User: The target is a PhiH1 repressor-like protein from Halobacteria: MDESTTDASDEPAAETESENEAEQETDAEWMDPADKPILEFLQSEDAFEPSQLDEAGLCPGNFGAYRCRELTKYGLLNNPMTGVYEVSERGEQYLDGELDPSELEPDE
The starting binder is an antibody Fv: VH: QVQLVQSGAEVKKPGASVKVSCKASGYTFTNHYIHWVRQAPGQGLEWMGYINPKSGKAKYNEKFRGKATMTSDTSASTAYMELSSLRSDDTAVYYCARQDKDEEVLLYWGQGTTVTVSS VL: DIVMTQSPSTLSASVGDRVTITCKASQDISTYLAWYQQKPGKAPKLLISDASKLASGVPSRFSGSGSGTEFTLTISSLQPDDFATYFCQQGSKYPMTFGQGTKLEIK

Modelled complex:
């Protein structure tokens, strides 16, 4: 009646999809695994500064500041004032899955 | 030809609220941050905060958190600042100013809105 | 907050004079300093950004210099249009802060 092969293939396929996404630590070679969590944190209305990342336990303040500068160079953050960051329009598109960050080039 | 035109002078009583408008023209409104700066009579300039018109996100000088609320209306190319629970020491000229895109400087300014709070 | 202190508070000078206004920051602000001119009843006007970069349309008799904690605005030969109040502004650290102003008056 039932074929064991059909049942086995359904379950592995679903898990394989999840595992493939997990194998890529970042969505682009230039990115750090902390970058996406940093961007998501900075979407909050009161989140602007690398020290807030430290206070929230996301990453050390110096490392967060370094990543915020890199994210700005690649256009995913705006830097309206020294030490103040906001997610850019392109950063929002990235978080929404509408932009491939591997195609971005850094501004100096 | 960039212009920022603010709403007219206001006279208010303590405890009231006021909403100052800043209408922009001559550029793409959502491409530049709008800042608010106050100047009390005979005093210097004090930065109050900014709004990003593209996202609606505002950052406040902590001194004015809870006092000032900054918003924008992209369809009207207009930024707003509301001051609540007015006190006599809120008497000042309030300026809107446009940040230059890549610098921490205020390149274009509105003409100022005088808010007077008197009992 | 970074305190910006200008000197002098008032300066009297004549057309044709060379004048210098100073601005001192309470902390190192690198070159993140701007200068503004304000006439009575008018909004400030940007003169100089990044300590020394002349804004578009500003006459070349205006110049800025300095880095770190001490900065100067120089007007090489005063014109009648230059009598106004001048403010410095730091953009190095939140919140953005201004000096108390220097009023330049005709002698």
Where does it sit?

Reply: It is modelled against two mostly loop segments of the target, the acidic stretch L42 to E49 and the stretch N78 to E89, where P80, M81 and V84 offer a hydrophobic surface. All structures and outcomes here are computed, and none is measured. Binder residues are marked HC (heavy chain) or LC (light chain), and unmarked residues are the target's. Numbering is sequential along each chain.

User: In the computational model, does HC K57->Q / LC Y32->N tighten or loosen the complex?

Reply: It loosens it greatly. HC K57, in CDR-H2, hydrogen-bonds to the backbone of L42, S44 and A47 and lies against E45, F48 and E86, while LC Y32, in CDR-L1, only grazes T82. The variant cannot be placed reliably. Losing a positive charge in this acidic region is a plausible cause, but the round does not separate the mutations.

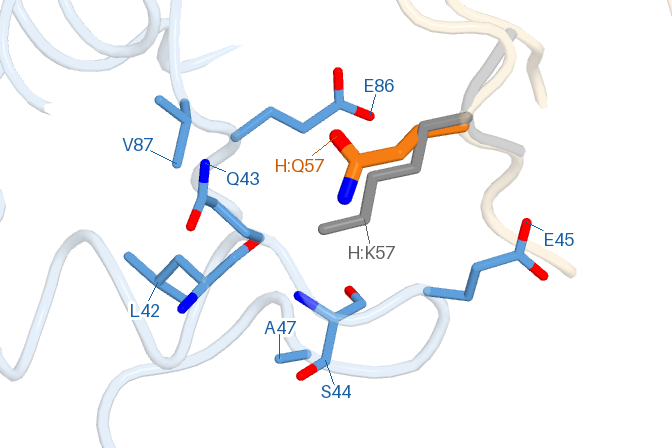
HC K57->Q is overlaid on the earlier pose near target L42, S44 and A47, with the old side chain gray, the new one orange and target residues blue. Here and below, any dashes link polar atoms that lie close in one sampled model; the text goes by what most predictions agree on, which may be fewer bonds.

User: Can I order LC S92->T / LC Y94->H without worrying about losing binding?

Reply: No, predicted binding drops sharply. Both CDR-L3 residues start at the margin, LC S92 brushing T82 and LC Y94 brushing E49, M81 and V84. The variant has no dependable pose, and such faint contacts do not explain why.

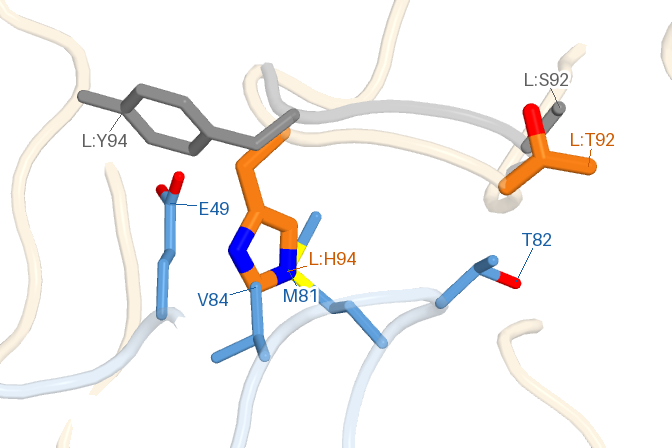
LC S92->T / LC Y94->H is overlaid on the earlier pose near target E49, M81, T82 and V84.

User: Were the binder to carry HC K59->E, how would it fare?

Reply: Far worse than the starting design, by prediction. HC K59, in CDR-H2, rests on F48 and V84 and forms a salt bridge with E49. Glutamate would face E49 with a like charge, which may be why no convincing complex emerges.

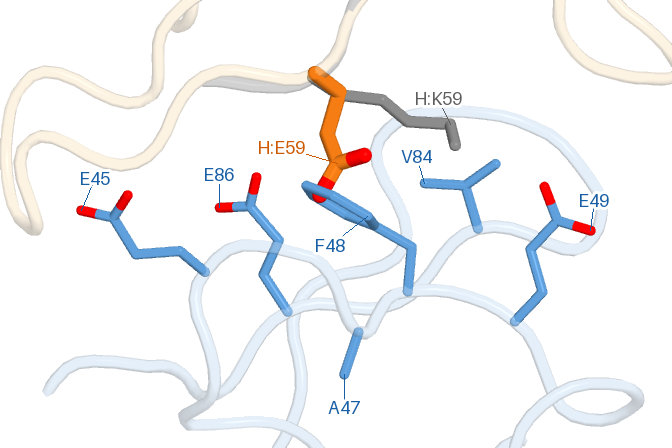
HC K59->E is overlaid on the earlier pose near target F48, E49 and V84.

User: Good or bad for binding: HC Y50->F?

Reply: Good, in the model, making this the best design so far. The CDR-H2 tyrosine contacts P80, M81, V84 and E86, hydrogen-bonding to the last. Phenylalanine gives up E86, keeps the others and adds F48. Meanwhile E86 gains a hydrogen bond from HC S55 and packing from HC N52, though it loses packing from HC Y33. The hydroxyl seems dispensable when neighbours can satisfy that carboxylate.

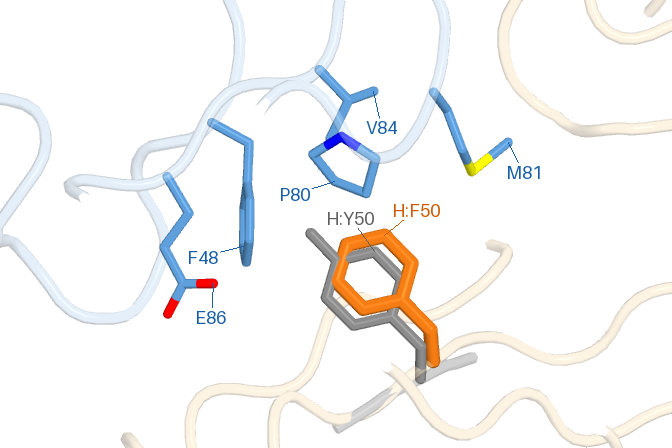
HC Y50->F is shown with target F48, P80, M81, V84 and E86.

User: Is LC S92->D / LC Y94->P expected to increase affinity?

Reply: Yes, an increase is expected, and both are carried forward. LC D92 grazes T82 as the serine does, and LC P94 keeps the V84 contact that the tyrosine has by now acquired. The contacts leave the gain unexplained. Proline may stiffen CDR-L3, but neither mutation can be credited alone.

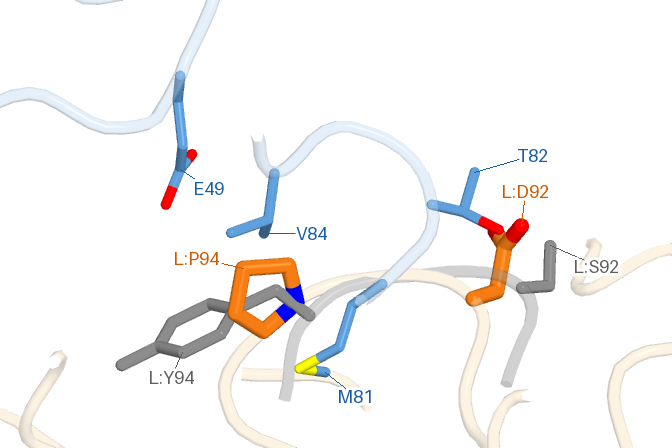
LC S92->D / LC Y94->P is shown with target E49, M81, T82 and V84.

User: Say whether HC Q99->I raises binding.

Reply: It doesn't; it lowers predicted binding severely. HC Q99, in CDR-H3, hydrogen-bonds to the P80 backbone. Isoleucine cannot, and its branched shape may fit too poorly to compensate. The variant's placement is uncertain.

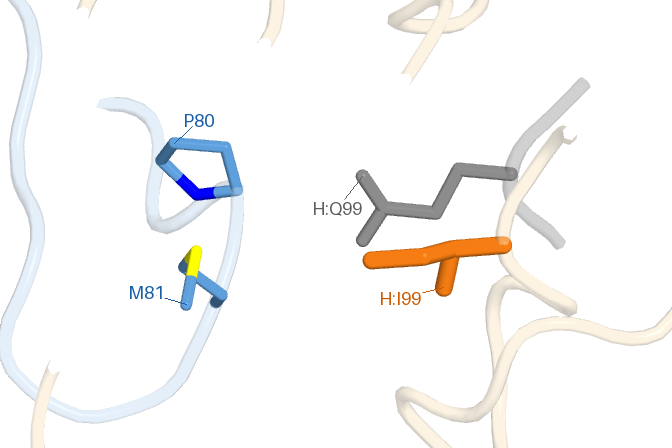
HC Q99->I is shown with target P80 and M81.

User: Does HC A58->T tighten or loosen the modelled complex?

Reply: It loosens it. HC A58, in CDR-H2, skims E45 and F48, and threonine skims only F48. That small difference explains little, though a larger side chain might disturb the flanking HC K57 and HC K59.

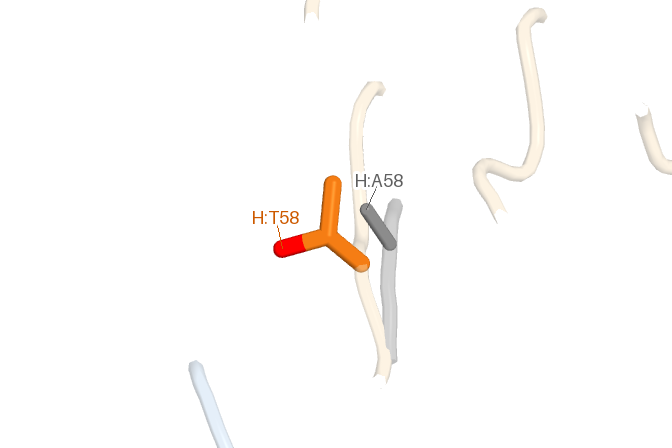
HC A58->T is shown with no target residue near enough to draw.

User: Can I order HC K59->S without risking binding?

Reply: No, binding is expected to fall steeply. No trustworthy pose results. Serine is probably too short to cover F48 and V84, and it cannot form the E49 salt bridge. Since a neutral residue also fares badly, the lysine's own contacts appear to matter, beyond avoiding repulsion.

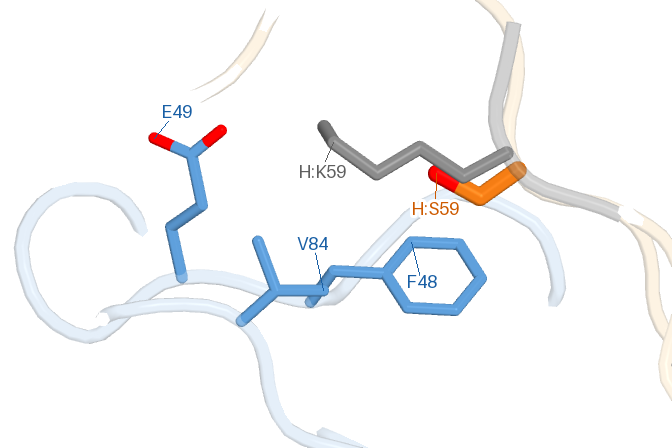
HC K59->S is shown with target F48, E49 and V84.

User: With HC A58->M / LC D92->H, how would the binder compare with the best design so far?

Reply: It is predicted to be far worse. Before and after, HC position 58 lightly touches E45 and F48, and LC position 92 lightly touches T82, so the contacts offer no explanation. The result fits a preference for alanine at HC position 58, but either mutation could be responsible.

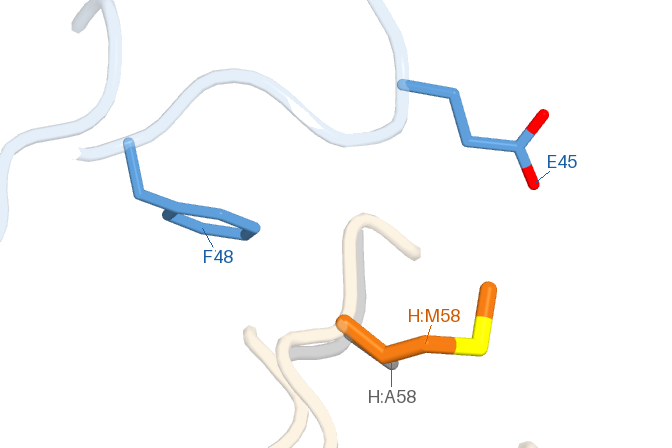
HC A58->M is shown with target E45 and F48.

User: Is HC Y33->F good or bad for binding?

Reply: Very bad, as computed. HC Y33, in CDR-H1, sits against P80 and hydrogen-bonds to E86. Phenylalanine removes only the hydroxyl, yet the binder no longer docks convincingly. Unlike the hydroxyl at HC position 50, this one seems important, although both start with the same partner.

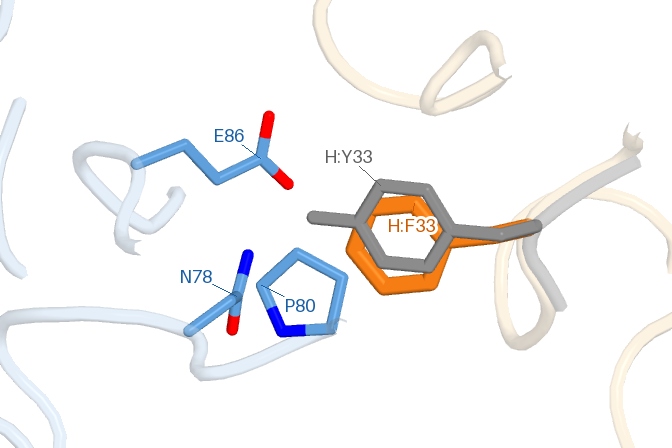
HC Y33->F is shown with target N78, P80 and E86.

User: Is HC Y33->G / LC P94->V expected to increase affinity?

Reply: No; a large decrease is expected. Glycine removes both the ring against P80 and the hydroxyl for E86. Without a reliable pose, it is unclear whether valine keeps the proline's V84 contact. The previous round suggests that losing the tyrosine could be enough.

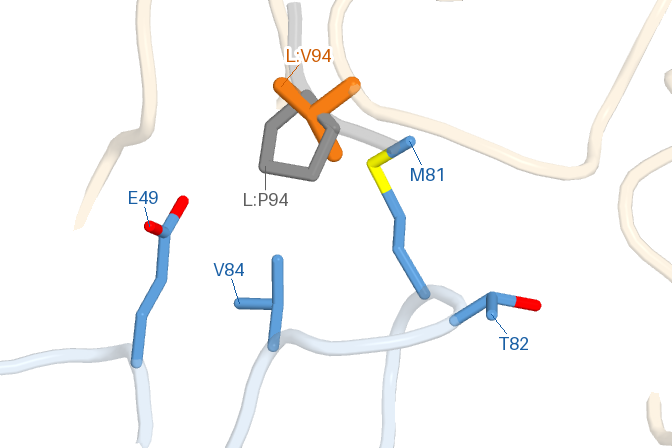
LC P94->V is shown with target E49, M81, T82 and V84.

User: Say whether LC P94->M raises binding.

Reply: It doesn't; predicted binding is about flat, so proline stays. Methionine keeps the V84 contact and also packs against M81. The added packing may be offset by its greater flexibility.

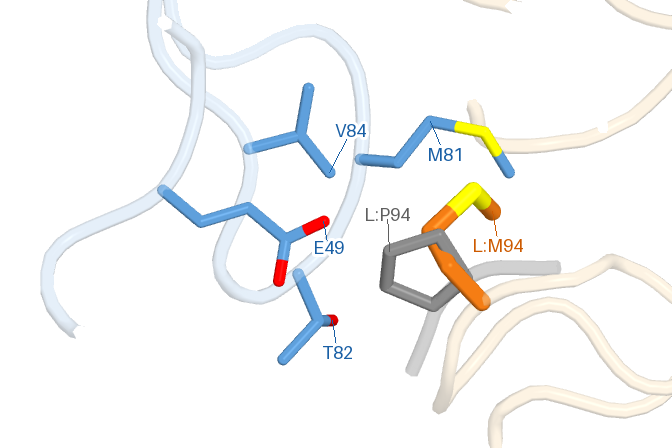
LC P94->M is shown with target E49, M81, T82 and V84.

User: In the model, does HC Q99->Y tighten or loosen the complex?

Reply: It tightens it, giving a new best design so far. Tyrosine trades the hydrogen bond to the P80 backbone for packing against P80 and M81. Hydrogen bonds appear from HC Y33 to N78 and from the LC G91 backbone to T82, and LC P94 meets E49. HC F50 and HC E104 lose M81, and HC E104 also releases the T82 backbone. A broad ring apparently repays the lost glutamine bond where isoleucine does not.

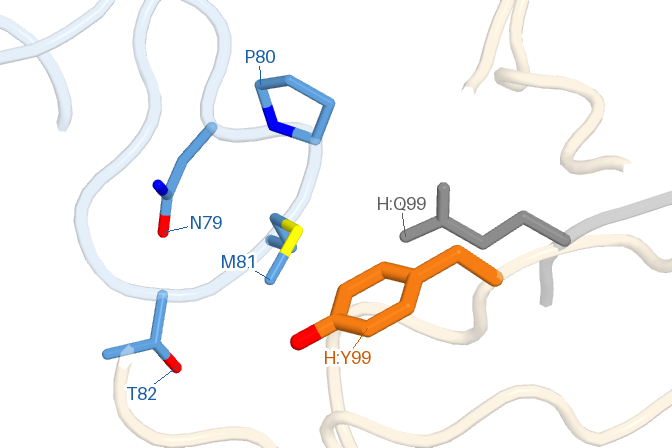
HC Q99->Y is shown with target N79, P80, M81 and T82.

User: Can I order HC E103->R / LC Y32->T without worrying about binding?

Reply: Yes, binding is predicted to improve, and both are kept. HC position 103, in CDR-H3, has no lasting target contact either way, and LC T32 gives up the tyrosine's packing against T82. Elsewhere, HC H35 and HC F50 gain contact with M81 as LC P94 loses it, and HC Y99 hydrogen-bonds to T82 as LC G91 lets go. The loops may settle differently, or added positive charge may suit this acidic target, but neither mutation is isolated.

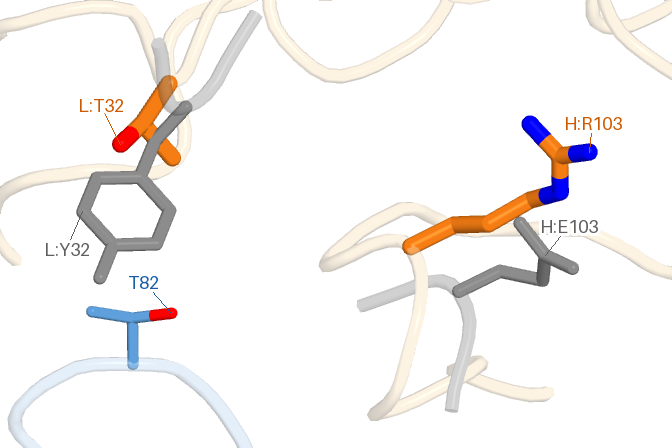
HC E103->R / LC Y32->T is shown with target T82.

User: Were the binder to carry HC K57->I / HC K101->Q, how would it fare?

Reply: Far worse than the best design so far, the model suggests. HC I57 loses the backbone bonds to L42, S44 and A47 and the packing against E45 and F48, merely brushing E86. HC F50 also loses F48. In CDR-H3, HC Q101 contacts N79 just as the lysine does, so HC position 57 is the likelier cause.

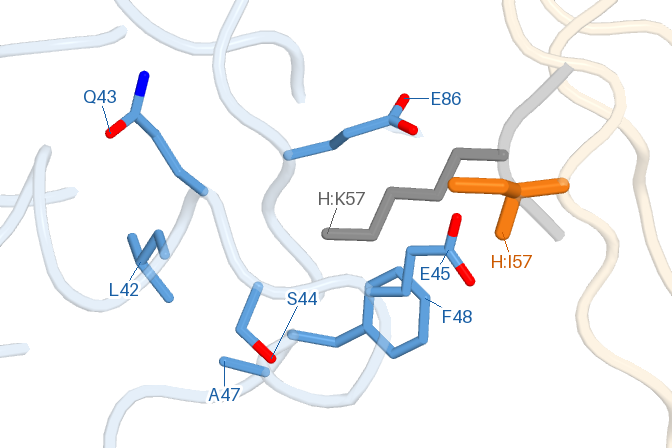
HC K57->I is shown with target L42, S44, A47, F48 and E86.

User: Good or bad for binding: HC Y33->H / HC F50->W?

Reply: Bad, with a large predicted loss. HC H33 keeps P80 and the E86 bond but loses N78, while HC W50 keeps P80, M81 and V84 but loses F48. The pose shifts: HC H35 and HC W47 leave M81, and HC N52 stops packing against E86. A new salt bridge from HC K57 to E92 and a bond from HC K101 to the N79 backbone do not make up for it. Tryptophan may be too bulky, though histidine could contribute too.

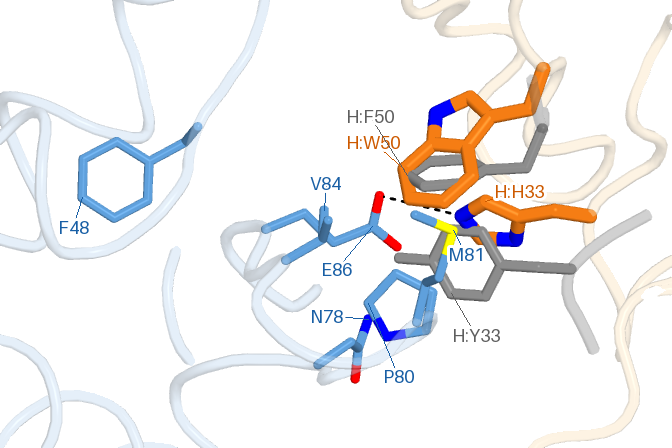
HC Y33->H / HC F50->W is shown with target F48, N78, P80, M81 and E86.

User: Which design is best overall?

Reply: The one carrying HC Y50->F / HC Q99->Y / HC E103->R / LC Y32->T / LC S92->D / LC Y94->P. It is predicted to bind far better than the start, with a confidently modelled interface.
Its sequence is: VH: QVQLVQSGAEVKKPGASVKVSCKASGYTFTNHYIHWVRQAPGQGLEWMGFINPKSGKAKYNEKFRGKATMTSDTSASTAYMELSSLRSDDTAVYYCARYDKDREVLLYWGQGTTVTVSS VL: DIVMTQSPSTLSASVGDRVTITCKASQDISTTLAWYQQKPGKAPKLLISDASKLASGVPSRFSGSGSGTEFTLTISSLQPDDFATYFCQQGDKPPMTFGQGTKLEIK

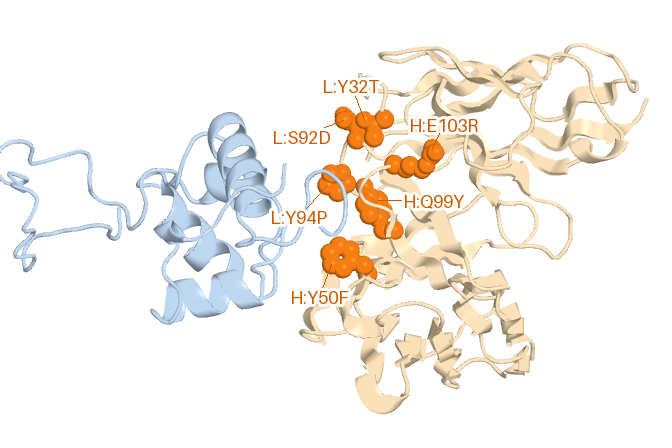
The final complex shows the target in pale blue, the binder in pale orange and the mutated side chains as orange spheres.

User: What does this target want from a binder?

Reply: The predictions favor a largely aromatic cover over F48, P80, M81 and V84, built from HC F50 and HC Y99, with HC H35, HC W47 and LC M96 around M81. Beside it they favor positive side chains: HC K57 at the backbone of L42, S44 and A47, and HC K59 at E49. HC K54 and HC R65 pair with E89 and D46, though neither is varied. E86 takes hydrogen bonds from HC Y33, HC N52 and HC S55. At the edge, LC position 94 accepts proline or methionine.

The predictions argue against replacing HC K59, removing the HC Y33 hydroxyl, enlarging HC A58 or putting isoleucine at HC position 99. Replacing HC K57 and putting tryptophan at HC position 50 also look unfavorable, though that evidence comes only from paired mutations.